# Side-chain replacements in a minibinder against tRNA pseudouridine synthase A

The starting design is a 64-residue minibinder that lays two helices against tRNA pseudouridine synthase A from Bacillota.

Target sequence: MDRYKVTVCYDGTNYAGWQKQDNARSIQEEIECALAKINEEAVEIVASGRTDAHVHALAQVFHFDAKKALSDEQWVRACNSLLPKDIRILKVEKVSDSFHARFDAVRKRYDYYITNDVLNPFLENYMGKDRKSLDVAYMQECANVFIGTHDFTSFTSSKIDERKSRIKTIYRLEVQQEANAVHIIFEGNAFLRYMVRMLAQVLIEAGKHRLTKEAISQMLEAKDKHACRYKASANGLYLVRVDYQDNSSPMG

Starting design: MEELKRQYRVGKEFINRLFRDTLRELGPEGDPEFARRFYRLRDPFNERQARFFRALERELRRRQ

The predicted pose of the binder on its target:
């Protein structure tokens, strides 16, 4: 068995998320089916993190183990010949059998986009929408509350596994006005389920002056998985990159 | 018609910028194959958007 680290991008529009499910199209199932055909045996893939239905990825990472001996380039070309055009393998790297795509990840970046161009059909699947002009400077002031290490229990699914740590570190949270979108950049060590989408919507509400910085601080301090009822639409969210420790050596 | 053209242009500009800026952020090690594969996600996407635009354009002209 050899282990491979894979970087993949996908348009999430037509998928019910990463996670394989019995009655829905998933990114995981499409990739596992392609790999199984190439490997001639079932292949399980393990992602750095699951993406929700309709969430996009520009550089998601997963790993898999396989007996079939192919070069890294052969894996890429074979996978891409079988995958739908909205899923593309970008890179395959043979790695140590101790590499783990989820547990070894040290940093992730997500981007969220919101547009005022709410009737634009070409943005329908790729941005969140809000008619209101957003106060970007105030959004940034509120975003600064979340920078650093905090207990993010208030900003996750009420169904989260109780054994998982809720202490997370956000290194960068920036709100930028672009020509046709407000762009929010999240960089952190890890994120809880729905956390990025919940933080995004809270900042959007702040940008409309419907939540104050004080109210946001109180939500964070509450440490209550029922404290936040806000969750931004999935289609505006992009998993941009996942980083690993540089001390890993190439195999060989 | 002018609004439809503006909407299409905005969408195309966003997607092209998204891919260009992301490739820059990922900082490939001078690997032209990585970049080429990355743009192969964008190209089918741009084709779908162009087909959608032409369909809407035909519908608007029919009503004139």
């Amino acid at each position: 068995m050899d282990r491979y680290k894979v970087t993949v991008c996908y348009d999430g529009t037509n998928y019910a998320g990463w996670q394989k499910q019995d009655n829905a199209r998933s990114i995981q199932e499409e990739i596992e089916c392609a790999l199984a055909k190439i490997n001639e045996e079932a292949v399980e893939i393990v992602a750095s993190g699951r993406t929700d239905a309709h969430v996009h990825a520009l550089a998601q990472v997963f790993h898999f183990d396989a007996k079939k001996a192919l070069s890294d380039e052969q894996w890429v070309r074979a996978c891409n010949s079988l995958l739908p055009k909205d899923i593309r393998i970008l890179k395959v790297e043979k790695v140590s059998d101790s590499f783990h795509a989820r547990f070894d990840a040290v940093r992730k970046r997500y981007d969220y986009y919101i547009t005022n161009d709410v009737l634009n059909p070409f943005l329908e699947n790729y941005m969140g929408k809000d008619r209101k002009s957003l106060d970007v400077a105030y959004m940034q002031e509120c975003a600064n509350v979340f920078i650093g290490t905090h207990d993010f229990t208030s900003f996750t699914s009420s169904k989260i596994d109780e054994r998982k740590s809720r202490i997370k570190t956000i290194y960068r949270l920036e709100v930028q006005q672009e020509a046709n979108a407000v762009h929010i950049i999240f960089e952190g060590n890890a994120f809880l389920r729905y956390m990025v989408r919940m933080l995004a919507q809270v900042l959007i509400e702040a940008g409309k002056h419907r939540l104050t910085k004080e109210a946001i601080s109180q939500m964070l301090e509450a440490k209550d998985k029922h404290a936040c009822r806000y969750k931004a639409s999935a289609n505006g969210l992009y998993l941009v990159r996942v980083d690993y420790q540089d001390n890993s050596s190439p195999m060989g | 018609m002018e609004e439809l053209k503006r909407q299409y242009r905005v969408g195309k500009e966003f997607i092209n910028r998204l891919f260009r800026d992301t490739l820059r952020e990922l900082g490939p090690e001078g690997d032209p194959e990585f970049a080429r594969r990355f743009y192969r996600l964008r190209d089918p996407f741009n084709e779908r958007q162009a087909r959608f635009f032409r369909a809407l354009e035909r519908e608007l002209r029919r009503r004139q």

The binder's first helix runs from target F122, past Y113 and L58, to R241. Its second returns across target L90, C9 and D11 to F122. Every structure and binding outcome here is a prediction from a modelled interface, not a measurement.

## Trial 1: Q to K at position 7

Is replacing Q with K at position 7 estimated to strengthen, weaken or preserve binding?

Result: Preserves it, by this estimate. In the first helix, K7 keeps the glutamine's hydrogen bonds to target L119 and N120. It loses contact with target P121, while binder F14 gains target L123. The start remains the working design.

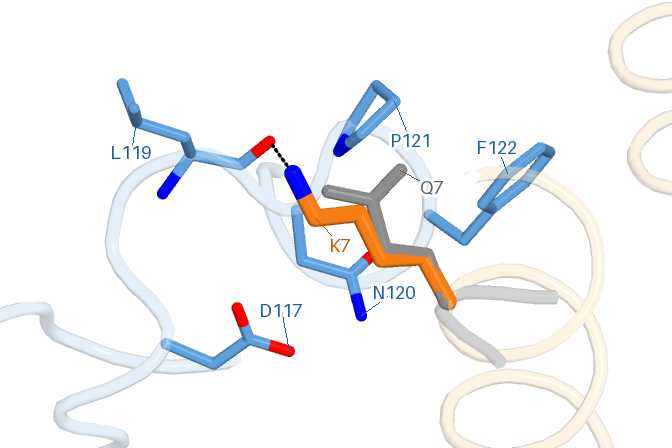
Q to K at position 7, with the old side chain gray, the new one orange, and target residues including L119, N120 and F122 blue. Each close-up shows one of several predicted models, with close polar atoms joined by dashes; the text follows the consensus of the predictions, so the two can differ.

## Trial 2: Q to L at position 49

Would Q to L at position 49 make the binder better?

Result: Probably not; predicted binding looks unchanged. This second-helix residue loses its hydrogen bond to the backbone of target F122 but still rests against that residue, suggesting that packing suffices. Q49 stays.

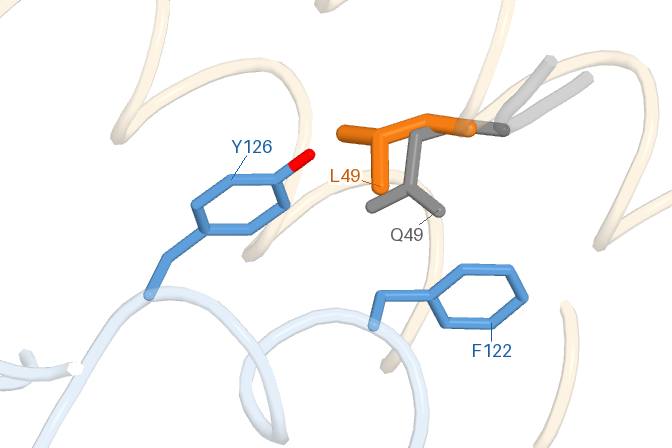
Q to L at position 49, beside target F122 and Y126.

## Trial 3: F to M at position 14

After F to M at position 14, is the binder predicted to bind more or less avidly?

Result: Less avidly, it seems. The first-helix ring meets target Y113, M127 and Y238, whereas methionine reaches L123 and M127. Binder Q49 also loses its hydrogen bond. Losing aromatic packing against the tyrosines is a likely cause, and F14 stays.

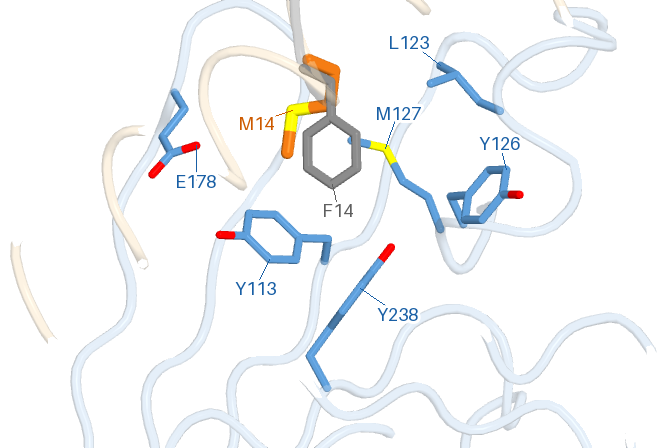
F to M at position 14, among target Y113, L123, M127 and Y238.

## Trial 4: R to L at position 48

Does R to L at position 48 weaken or strengthen the binder's predicted grip?

Result: Weakens it greatly. R48, on the second helix, forms a salt bridge with target D11 that leucine cannot make. This particular design may depend on that pairing, but the variant cannot be placed reliably, so the cause is uncertain. R48 stays.

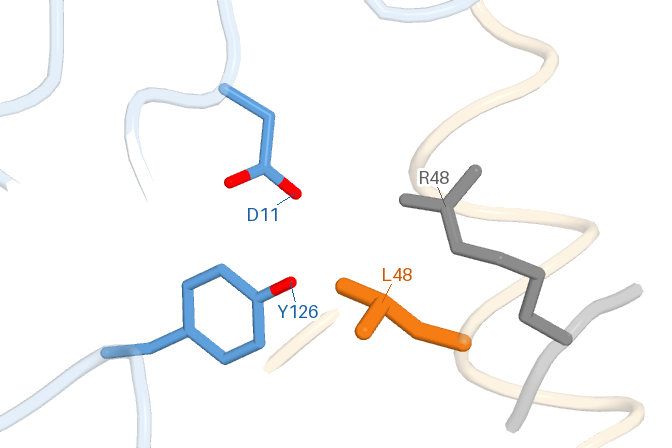
R to L at position 48, overlaid on the earlier pose near target D11 and Y126.

## Trial 5: L to E at position 41

In the model, does L to E at position 41 tighten or loosen the complex?

Result: It loosens the complex sharply. L41, on the second helix, nestles against target C9 and R88. Glutamate finds no lasting partner, and the binder shifts. A charge is probably costly where a nonpolar side chain fits against the target's strands. L41 stays.

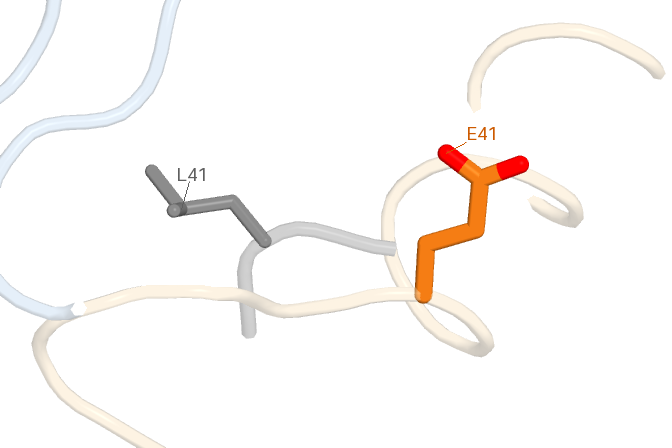
L to E at position 41, with the old binder overlaid on the new pose and no target residue near enough to draw.

## Trial 6: F to L at position 38, F to R at position 52

Do F to L at position 38 and F to R at position 52 compromise predicted binding?

Result: No, they improve it. Both lie in the second helix, where L38 keeps the contact with target L90. R52 retains the ring's packing against target P121 and F122, adding a hydrogen bond to the P121 backbone and a salt bridge to E124. These polar links may explain the gain, though neither replacement is tested alone. Both enter the working design.

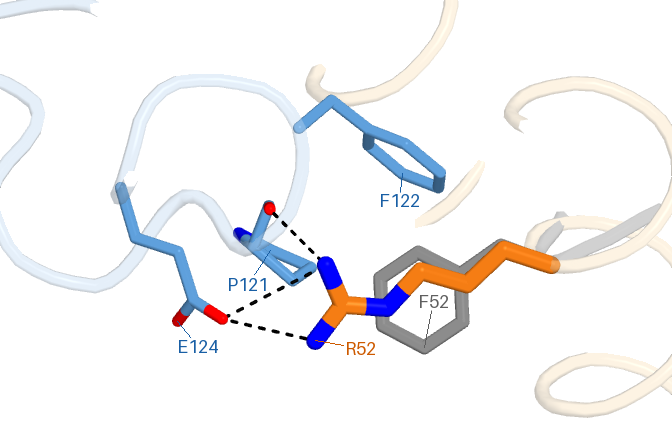
F to R at position 52, beside target P121, F122 and E124.

## Trial 7: L to R at position 41, L to K at position 56

Are L to R at position 41 and L to K at position 56 expected to strengthen, weaken or preserve binding?

Result: They weaken it greatly, by this estimate. Binder L41 sits against target C9, Y10, D86 and R88, and binder L56 against target P121. Charges may suit these packing sites poorly, but the variant has no dependable pose and the two effects cannot be separated. Both leucines stay.

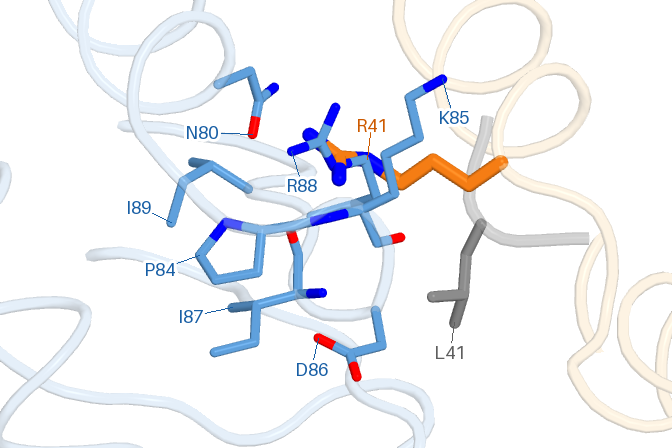
L to R at position 41, overlaid on the earlier pose near target K85, D86 and R88.

## Trial 8: Q to N at position 7, Y to S at position 8

Would Q to N at position 7 with Y to S at position 8 make the binder better?

Result: Probably not; predicted binding looks far worse. Binder Q7 hydrogen-bonds to the target loop at L119 and N120, and binder Y8 leans on target F122. Shorter side chains may fail to reach this loop, although the variant's placement is too uncertain to tell. Neither is kept.

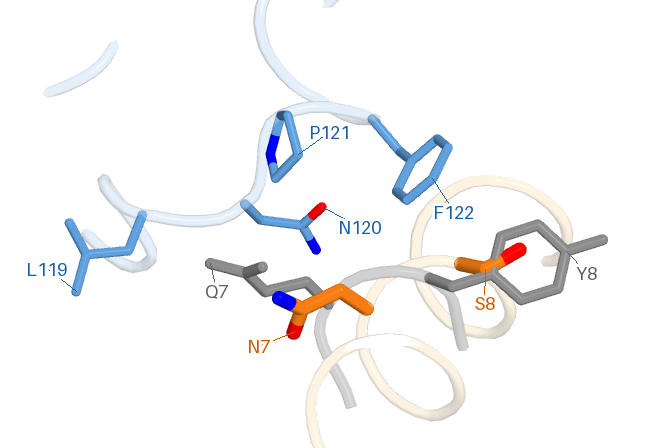
Q to N at position 7 and Y to S at position 8, beside target L119 through F122.

## Trial 9: L to E at position 4, L to V at position 38

After L to E at position 4 and L to V at position 38, does the modelled binder bind more or less avidly?

Result: Less avidly, it seems. Where the leucines sit snugly, E4 only grazes target F122 and V38 scarcely reaches target L90. Binder Q7, F14 and L41 also lose some packing. Thinner nonpolar contact at either site could be responsible, and both leucines stay.

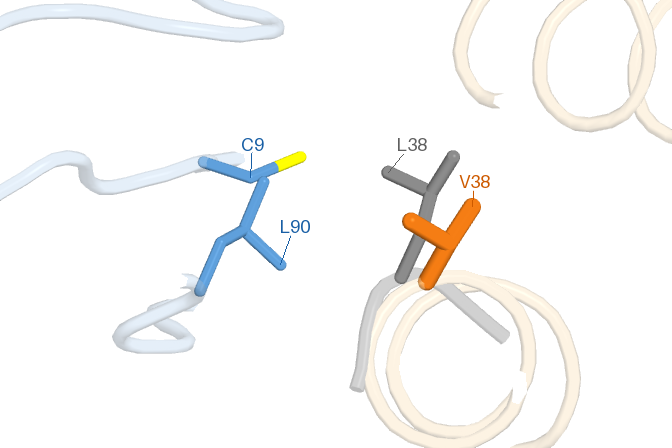
L to V at position 38, near target C9 and L90.

## Trial 10: P to K at position 28, R to A at position 40

Do P to K at position 28 and R to A at position 40 weaken or strengthen the predicted grip?

Result: They strengthen it. Binder R40 only brushes target K85 and R88, while A40 settles against R88, perhaps relieving repulsion between positive charges. In the binder's loop, P28 has no regular partner, and K28 lies near the like-charged target K91, which explains no gain. Credit cannot be divided, and both join the working design.

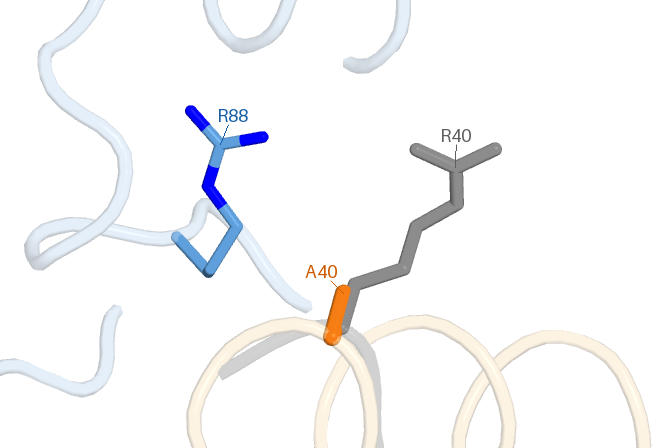
R to A at position 40, beside target R88.

## Trial 11: F to I at position 45

In the model, does F to I at position 45 tighten or loosen the complex?

Result: It tightens the complex. On the second helix, I45 keeps the ring's contact with target Y126 and adds D11. Binder I15 and F19 now reach target Y126 and L58 respectively, though binder R17 and R52 lose some packing. The smaller, branched side chain may let both helices seat better. I45 joins the working design.

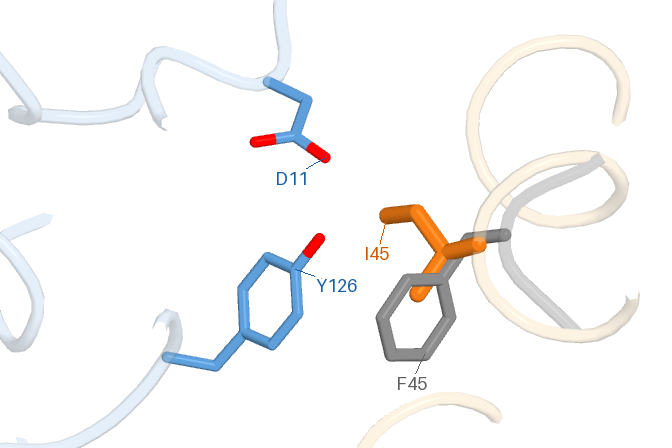
F to I at position 45, beside target D11 and Y126.

## Trial 12: Q to R at position 7

Does Q to R at position 7 compromise predicted binding relative to the working design?

Result: No, it matches it. Arginine preserves the hydrogen bonds to target L119 and N120 and adds packing against L119. As with lysine, a long hydrogen-bond donor seems sufficient. Q7 stays.

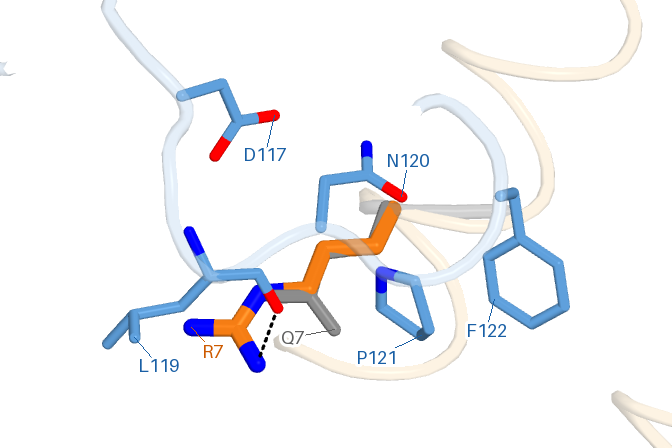
Q to R at position 7, near target L119, N120 and F122.

## Trial 13: R to K at position 52

Is R to K at position 52 expected to strengthen, weaken or preserve binding?

Result: Preserves it, by this estimate. Lysine repeats the hydrogen bond to target P121 and the salt bridge to E124, so either long, positive side chain appears to serve. R52 stays.

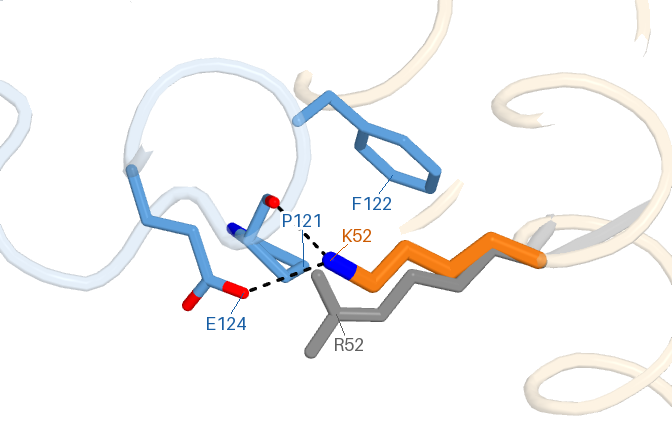
R to K at position 52, beside target P121, F122 and E124.

## Trial 14: L to Q at position 26

Would L to Q at position 26 make the binder better?

Result: Probably not; computed binding looks unchanged. Late in the first helix, packing against target A59 and R241 gives way to a hydrogen bond with the backbone of target V240. Binder R48 also gains one with target Y126. The exchanges may balance, and L26 stays.

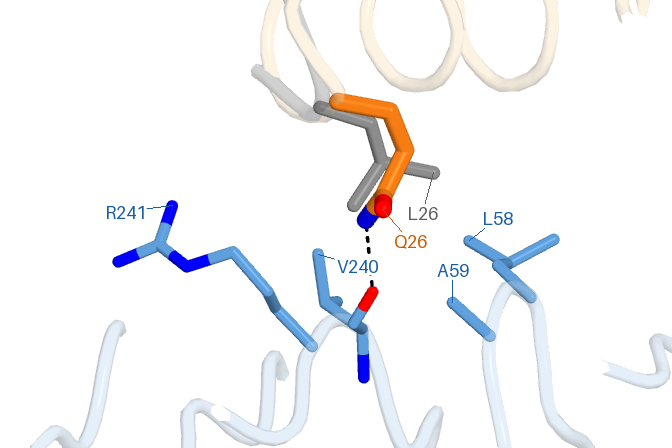
L to Q at position 26, near target A59, V240 and R241.

## Trial 15: R to K at position 6

After R to K at position 6, is the binder predicted to bind more or less avidly?

Result: Apparently neither. Lysine loses the arginine's salt bridge to target D117 and finds no stable substitute, suggesting that this link early in the first helix contributes little. R6 stays.

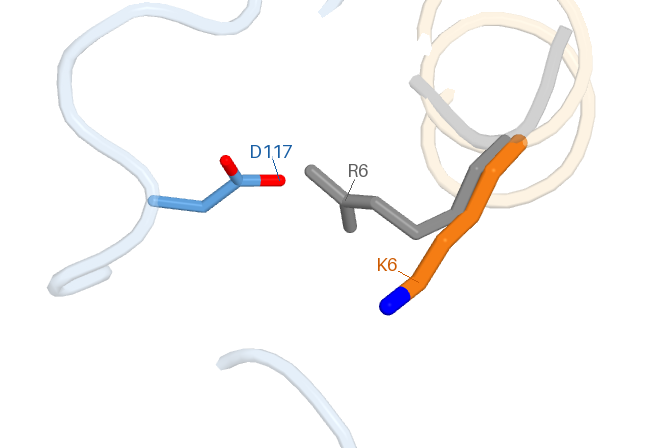
R to K at position 6, near target D117.

## Trial 16: V to N at position 10, R to L at position 48

Do V to N at position 10 and R to L at position 48 weaken or strengthen the predicted grip?

Result: Neither; it is essentially unchanged. N10 keeps valine's contact with target N180 and adds a hydrogen bond, while L48 gives up the salt bridge to target D11. Unlike in trial 4, the loss is tolerated, perhaps because N10 compensates or the intervening replacements steady the interface. Neither replacement is kept.

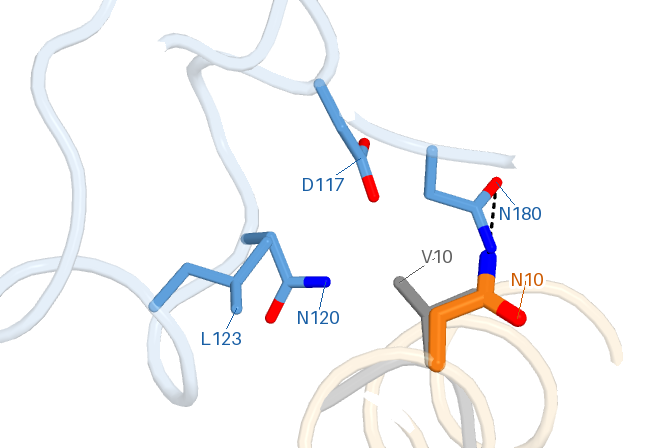
V to N at position 10, near target D117, N120, L123 and N180.

## What this target wants from a binder

The best design comes from trial 11. It carries K28, L38, A40, I45 and R52, and is predicted to bind far better than the start.

Final design: MEELKRQYRVGKEFINRLFRDTLRELGKEGDPEFARRLYALRDPINERQARRFRALERELRRRQ

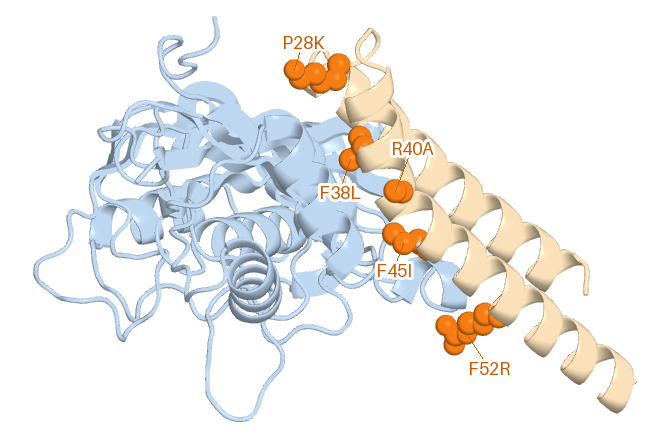
The final complex, with the target pale blue, the binder pale orange and side chains that differ from the start as orange spheres.

The predictions favor nonpolar packing at the centre: an aromatic ring at binder position 14 against target Y113, leucine at 41 against target C9 and R88, and isoleucine at 45 against target Y126. Paired trials also support, less directly, keeping binder L4 and Y8 around target F122, leucine at 38 against target L90, and a small residue at 40.

Along the target loop from L119 to E124, they favor a long hydrogen-bond donor at binder position 7 and a long positive side chain at 52. Positions 6, 26 and 49 tolerate the replacements tried, while the need for arginine at 48 depends on the rest of the design. The predictions argue against a charge at 41, removing the ring at 14, and shortening the side chains at 7 and 8 together.